How does a protein grip a helical surface where greasy patches lie among charged side chains? It has to cover the nonpolar parts without stranding a charge away from water or a partner. That is the problem a nanobody (VHH) faces at this site on the CRISPR-associated endoribonuclease Cas2 from a Thermoprotei archaeon.

Target sequence: MHLEVWAIQLQAIPGGVRVRIVVVYDIPVEHEDYRRRLREYLKNFGGKFLQLSVYEVEVSKRELDELIRGVEAIVRGCEGKVKVLFPCRSCYEKIRQVGVRLRELGAEESP

Starting nanobody: QVQLQESGGGLVQPGGSLRLSCAASGTGANFKFAGWYRQAPGKERELVASIFRDGFSFYAESVEGRFTISRDNVKNTLYLQMNSLKPEDTAMYYCRDYRRNSWGQGTQVTVSS

Folding the sequences together gives this model.
Amino acid sequence: MHLEVWAIQLQAIPGGVRVRIVVVYDIPVEHEDYRRRLREYLKNFGGKFLQLSVYEVEVSKRELDELIRGVEAIVRGCEGKVKVLFPCRSCYEKIRQVGVRLRELGAEESP
Amino acid sequence: QVQLQESGGGLVQPGGSLRLSCAASGTGANFKFAGWYRQAPGKERELVASIFRDGFSFYAESVEGRFTISRDNVKNTLYLQMNSLKPEDTAMYYCRDYRRNSWGQGTQVTVSS
């Protein structure tokens, strides 16, 4: 029986449900204005820079729909691709840094 | 401290138009990324429209084509032009400065049939 840890992690989400997502984008170089808008948009939801073209955002369930609709609206004007990943909490906590350290949000990111 | 003041709400018949204004004042009062939200009685506050400093904007599906968000960077004022108003647009309308997570007091829009 190895389900206890797995089930506990799923059940341990407290009230006021928060969703952690990782936003990975690929926007063509000629669309720098769209990259800047997307970065600004994600930062306005408290997004943290992880590495180039990758942001982590933690939002409520109510804010999630708003965030995704805005991402769609922004990238609709370019040929950008965006993937939104939904790591489980335990899976996220297992992330390992290999080589250089993951950058935390605290300074302006360049494209 | 930034303060936001909405105005321009009122009572209007279906199909009518209104223009809302949101004036920003205080230290560092300049919009960067900003938007309009609305809240109808018994419902959650929802996004209506957002605008970037460069003028790029986007809208909730329910208002696209009828509402226009704009900004005047000299006056530090955000606008919402609402055309072809419907009873379901009845709500308290709030402006928001996302950078400072600042909200206005709201202005009531009522569209009566």

Every structure and outcome here comes from computation, not from measurement at the bench. Residues are numbered sequentially along each chain, not by an antibody scheme. Each variant is built on and compared with the current lead, initially the starting nanobody.

What do p.Phe33Leu, p.Phe52Tyr and p.Asp54Glu do together? In the binder's CDR1 loop, Phe33 rests on target Tyr41 and Asn44. In CDR2, Phe52 touches target Arg37, Glu40 and Ile74, while Asp54 forms salt bridges with target Arg36 and Arg37.

Prediction: A large loss of binding. No reliable pose emerges, so contacts cannot show which change is responsible.

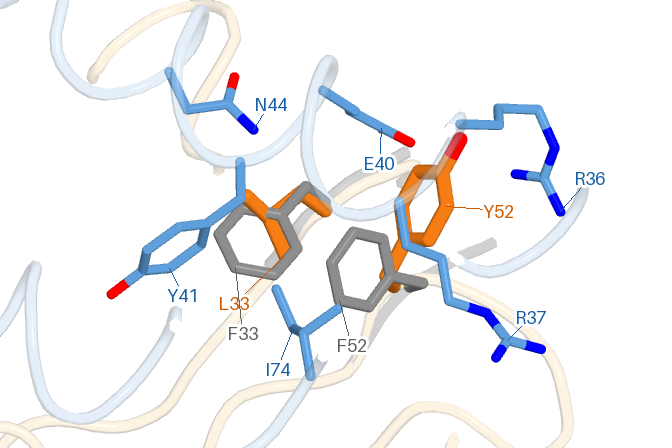
Changes p.Phe52Tyr and p.Phe33Leu overlaid on the lead's pose, with old side chains gray, new ones orange and target residues, including Arg37 and Tyr41, blue. Throughout, dashed lines are the polar contacts of just the one model drawn; the text goes by what most predictions agree on, which may be fewer bonds.

What about p.Phe58Gln, p.Tyr98Leu and p.Arg99Gly? CDR2's Phe58 covers target Tyr41, Gly70 and Ala73. In CDR3, Tyr98 leans on target Asn44, which Arg99 only grazes.

Prediction: Binding is predicted to weaken sharply, with no dependable pose. Polar glutamine on a nonpolar patch is one possible cause.

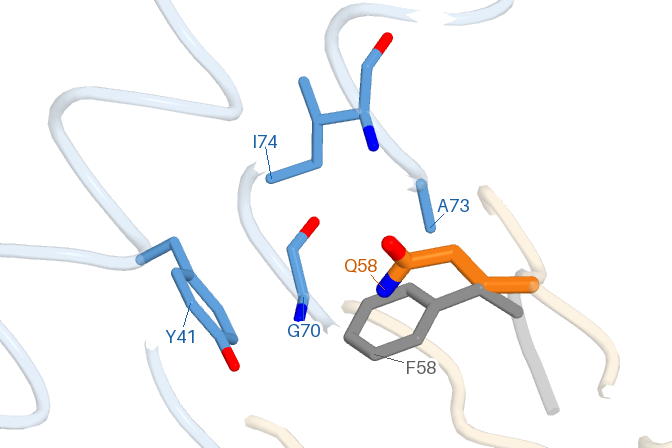
Change p.Phe58Gln beside target Tyr41, Gly70 and Ala73.

How do p.Phe33Tyr, p.Phe52Ile and p.Tyr98Asp fare? Binder Phe33 and Tyr98 both meet target Asn44, while Phe52 lies against target Arg37, Glu40 and Ile74.

Prediction: A large predicted loss. The nanobody cannot be placed confidently, and the effects of the new hydroxyl, branching and charge are inseparable.

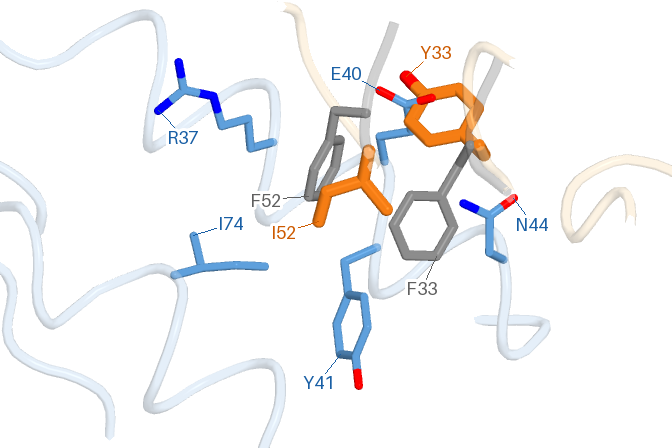
Changes p.Phe52Ile and p.Phe33Tyr overlaid near target Arg37, Tyr41 and Asn44.

What if p.Phe52Ile comes with p.Phe56Tyr and p.Tyr98Asn instead? This also alters CDR2's Phe56, which nestles against target Tyr34, Arg37 and Ile74.

Prediction: Modelled binding falls steeply, leaving no trustworthy interface to inspect.

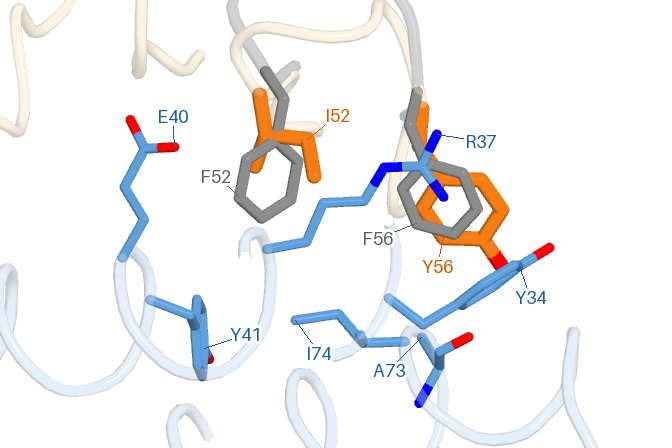
Changes p.Phe52Ile and p.Phe56Tyr overlaid near target Tyr34, Arg37 and Ile74.

What does p.Phe56Tyr do alone? It adds just a hydroxyl to the ring touching target Tyr34, Arg37 and Ile74.

Prediction: It is predicted to diminish binding greatly. The pose is uncertain, but the hydroxyl may crowd the site or be buried without a hydrogen-bond partner.

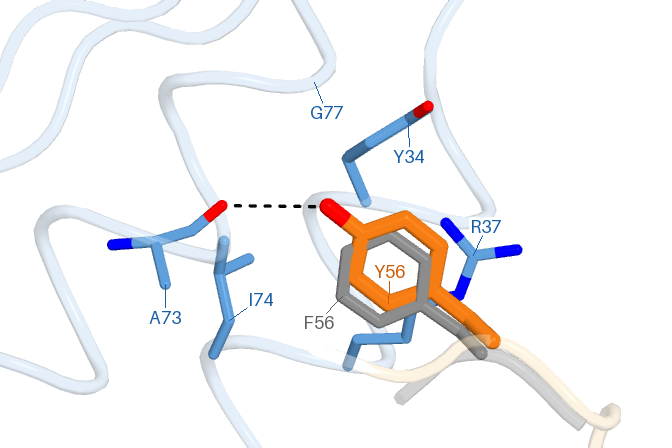
Change p.Phe56Tyr among target Tyr34, Arg37, Ile74 and Gly77.

How about combining p.Phe52Tyr, p.Phe56Tyr and p.Tyr98His? Both binder phenylalanines touch target Arg37 and Ile74, and Tyr98 meets target Asn44.

Prediction: Another large predicted loss, without a credible pose. The change at position 56, damaging alone, could be enough to explain it.

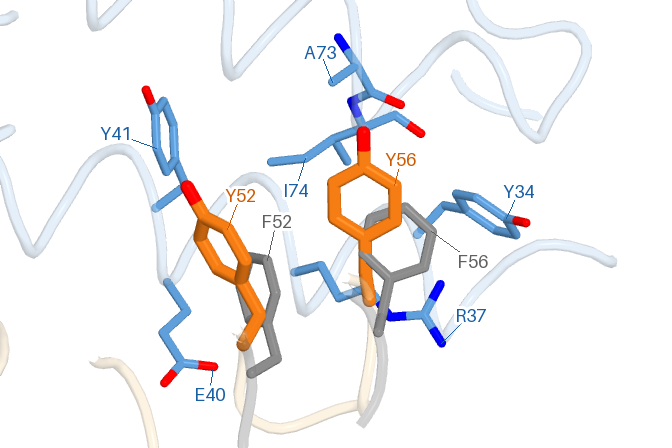
Changes p.Phe52Tyr and p.Phe56Tyr overlaid near target Arg37 and Ile74.

What happens with p.Phe58Ile? A branched aliphatic chain replaces the ring lying over target Tyr41, Gly70 and Ala73.

Prediction: Expected binding is essentially unchanged, and the current lead stays. Ile58 keeps target Gly70 and Ala73 and trades Tyr41 for Ile74, suggesting that nonpolar bulk matters more here than aromaticity.

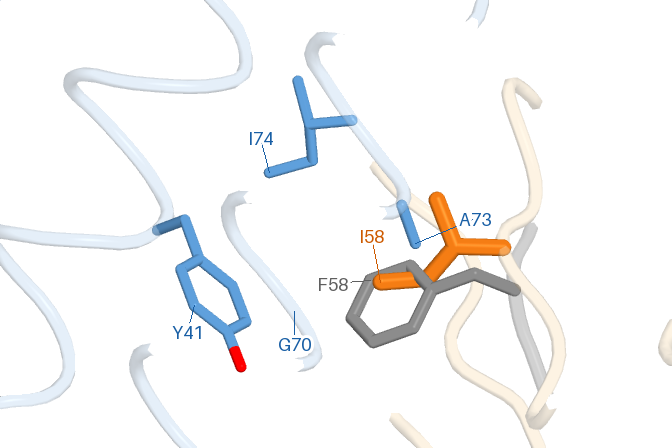
Change p.Phe58Ile beside target Tyr41, Gly70, Ala73 and Ile74.

What follows from p.Phe33Glu, p.Phe52Arg and p.Arg99Phe? The binder's old rings contact the target helix from Arg37 to Asn44, and its Arg99 brushes Asn44.

Prediction: Binding is predicted to weaken severely, and no clear pose forms. Like charges may repel, with Glu33 near target Glu40 and Arg52 near target Arg37.

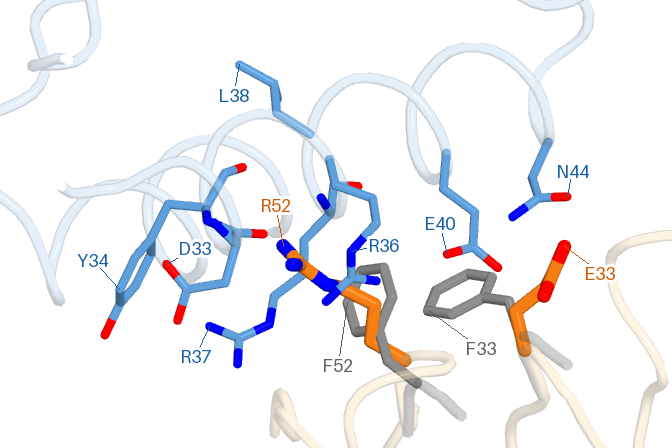
Changes p.Phe52Arg and p.Phe33Glu overlaid near target Arg36, Arg37 and Glu40.

What does p.Phe52Trp do by itself? It enlarges the ring that sits against target Arg37, Glu40 and Ile74.

Prediction: A large predicted loss. No pose is convincing, but tryptophan may simply be too bulky for this space.

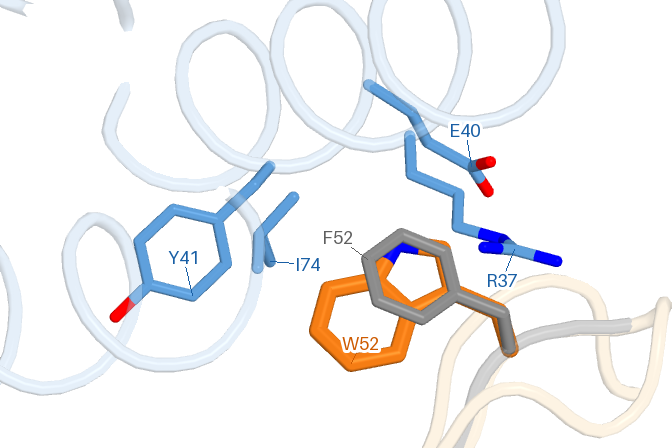
Change p.Phe52Trp overlaid near target Arg37, Glu40 and Ile74.

And p.Phe33Ile with p.Phe52Tyr and p.Phe56Tyr? Binder Phe33 touches target Tyr41 and Asn44, while the CDR2 rings share target Arg37 and Ile74.

Prediction: Computed binding drops heavily and the placement is unresolved. Because p.Phe56Tyr is present, this says little about the other changes.

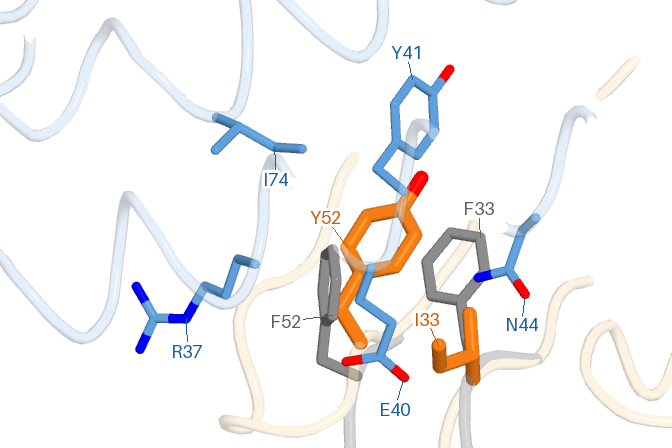
Changes p.Phe52Tyr and p.Phe33Ile overlaid near target Arg37, Tyr41 and Asn44.

How does p.Phe33Met fare? A flexible thioether replaces the ring on target Tyr41 and Asn44.

Prediction: It is predicted to strengthen binding, and this variant becomes the current lead. Met33 keeps the contact with target Tyr41 and adds a backbone hydrogen bond to Glu40. Its slimmer side chain may let the loop settle against the helix.

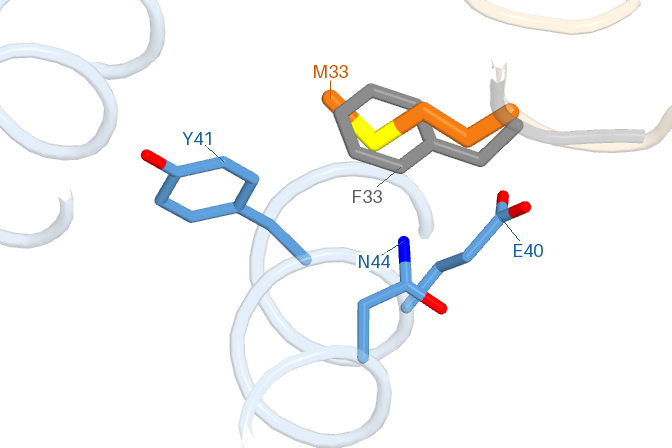
Change p.Phe33Met beside target Glu40, Tyr41 and Asn44.

What does p.Tyr98Lys do to this lead? It puts a positive charge where the binder's tyrosine rests on target Asn44.

Prediction: A predicted loss, so it is not kept. Lys98 forms a salt bridge with target Glu66, and binder Met33 and Phe52 gain packing. However, framework Glu44 loses its bridge to target Arg62, and Phe56 leaves target Tyr34. Those costs may outweigh the new pairing.

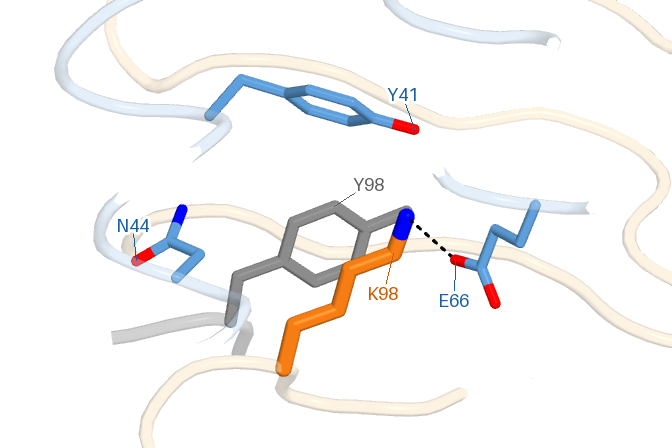
Change p.Tyr98Lys with target Tyr41, Asn44 and Glu66.

What comes of p.Met33Leu, p.Ser57Ala and p.Phe58Val? Binder Met33 engages target Glu40 and Tyr41, CDR2's Ser57 has no lasting contact, and Phe58 covers target Tyr41, Gly70 and Ala73.

Prediction: The set is predicted to diminish binding markedly. Leu33 retains the backbone hydrogen bond and touches target Glu40, Tyr41 and Asn44, but Val58 reaches only Ala73. Valine may be too small, though its effect is not isolated.

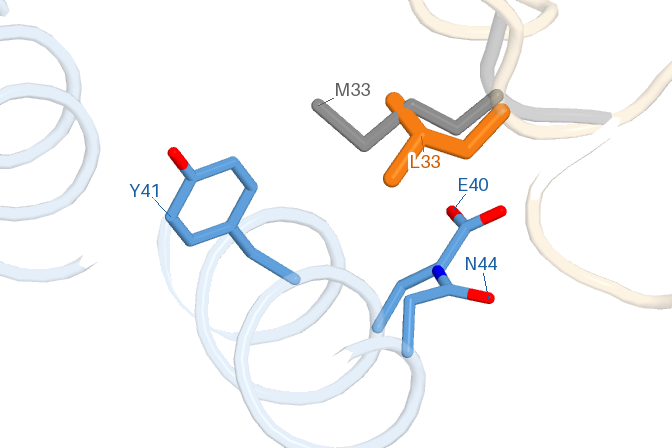
Change p.Met33Leu beside target Glu40, Tyr41 and Asn44.

What about p.Met33Phe, p.Ser57Ala and p.Arg100Ser? Binder Met33, next to target Glu40 and Tyr41, reverts to a ring. Neither Ser57 nor CDR3's Arg100 touches the target consistently.

Prediction: A large predicted loss. Phe33 meets target Glu40, Tyr41 and Asn44 without the backbone hydrogen bond. The nanobody shifts, separating framework Leu47 from target Glu66 and Phe56 from target Ile74. The changes outside the contact surface may contribute by altering loop shape.

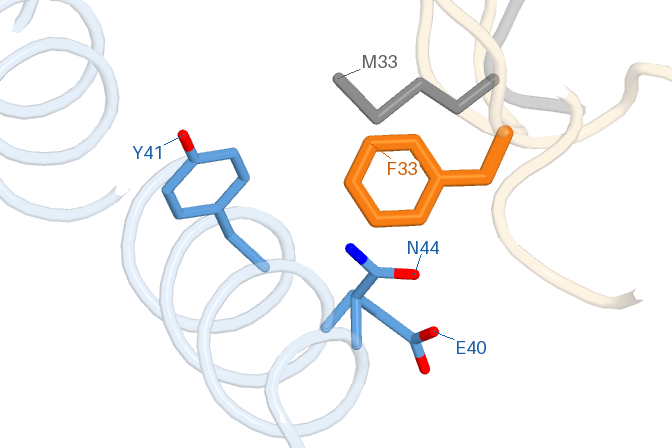
Change p.Met33Phe beside target Glu40, Tyr41 and Asn44.

How does p.Phe58His fare? A smaller, polar ring replaces the one over target Tyr41, Gly70 and Ala73.

Prediction: Binding is expected to weaken greatly, with no secure pose. Given that isoleucine is tolerated, polarity is the likely problem.

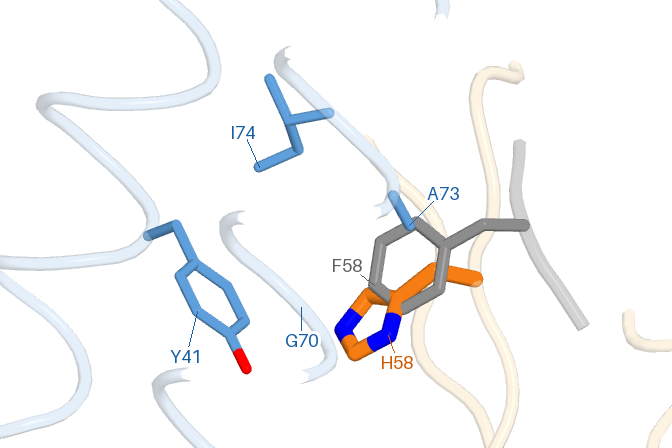
Change p.Phe58His beside target Tyr41, Gly70 and Ala73.

What do p.Lys32Asn, p.Phe52Leu and p.Tyr98Lys do together? CDR1's Lys32 skims target Glu40, Phe52 touches target Arg37, Glu40 and Ile74, and Tyr98 meets target Asn44.

Prediction: They are predicted to boost binding, and all are carried into the current lead. In a shifted pose, Asn32 hydrogen-bonds to target Asn44, and Leu52 sits on target Arg37 and Tyr41. Lys98 lies along target Asn44 and Phe45 and forms a salt bridge with Glu63.

Binder Met33 gains target Asn44 and Phe45, Phe56 exchanges target Tyr34 for Ala73, and Asp54 loses its bridge to target Arg36. Since p.Tyr98Lys alone is a predicted loss, its effect seems to depend on its companions, and no single change earns the credit.

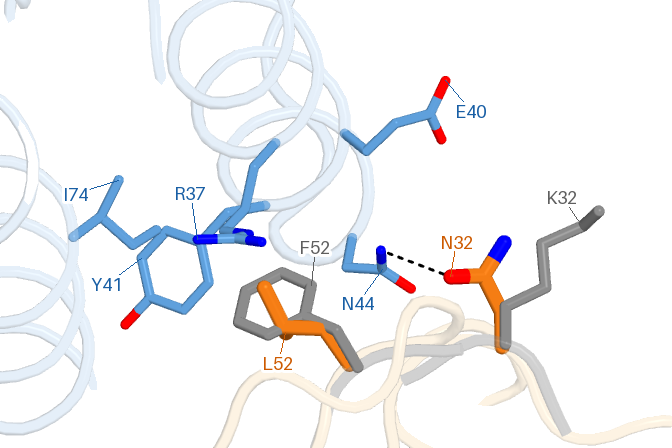
Changes p.Phe52Leu and p.Lys32Asn near target Arg37, Tyr41 and Asn44, with the old binder overlaid on the new pose.

What happens with p.Asn32Leu, p.Phe56Lys and p.Ser102Pro? Binder Asn32 hydrogen-bonds to target Asn44, Phe56 covers target Arg37, Ala73 and Ile74, and CDR3's Ser102 makes no regular contact.

Prediction: A large predicted loss, with no reliable pose, so the current lead stands. Leucine's side chain cannot hydrogen-bond, lysine brings positive charge near target Arg37, and proline restricts the backbone. Any of these could contribute.

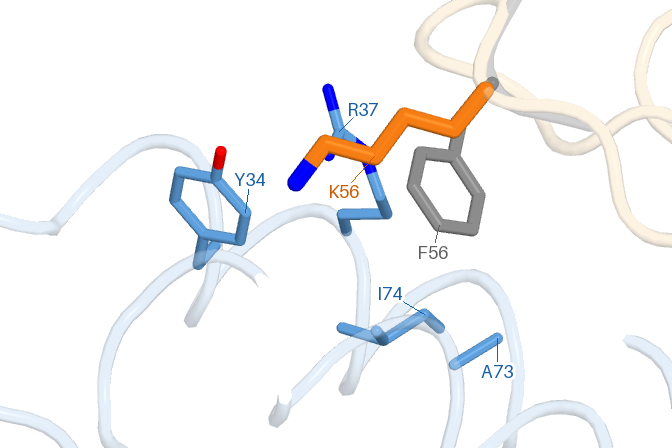
Change p.Phe56Lys overlaid on the lead's pose near target Arg37, Ala73 and Ile74.

The best design overall carries p.Lys32Asn, p.Phe33Met, p.Phe52Leu and p.Tyr98Lys. It represents a large predicted gain over the start, though confidence in its modelled interface is only moderate.

Final sequence: QVQLQESGGGLVQPGGSLRLSCAASGTGANFNMAGWYRQAPGKERELVASILRDGFSFYAESVEGRFTISRDNVKNTLYLQMNSLKPEDTAMYYCRDKRRNSWGQGTQVTVSS

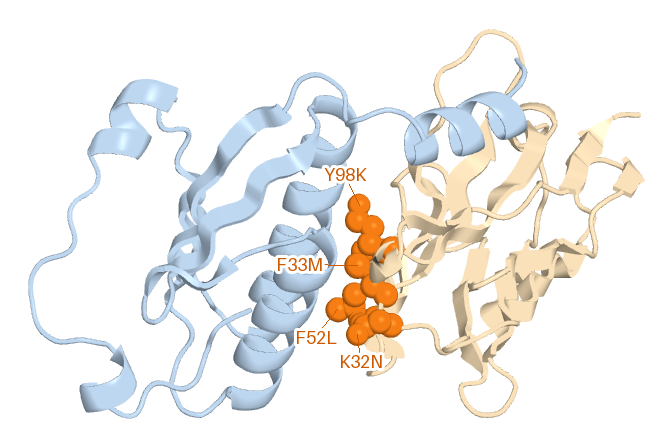
The final complex, with the target pale blue, the binder pale orange and side chains that differ from the start as orange spheres.

For this target, the predictions favor a nonpolar center on the binder. That means flexible methionine at 33 against target Tyr41, Asn44 and Phe45, leucine or phenylalanine at 52 against target Arg37, and phenylalanine at 56 over target Arg37, Ala73 and Ile74. Position 58 suits a substantial hydrophobic group, phenylalanine or isoleucine, over target Gly70 and Ala73.

Around that center, the favored design supplies polar partners. Binder Asn32 and framework Tyr37 hydrogen-bond to target Asn44 and Glu66, respectively. Binder Arg53 pairs with target Glu40, Asp54 with target Arg37, and Arg96 and Lys98 with target Glu63. The binder's Asn32, Leu52 and Lys98 are supported only as a set.

The predictions argue against tyrosine at 56, tryptophan at 52, histidine at 58 and lysine at 98 introduced alone. More tentatively, they favor keeping new polar or charged groups out of the center and placing them at the rim, within reach of a partner.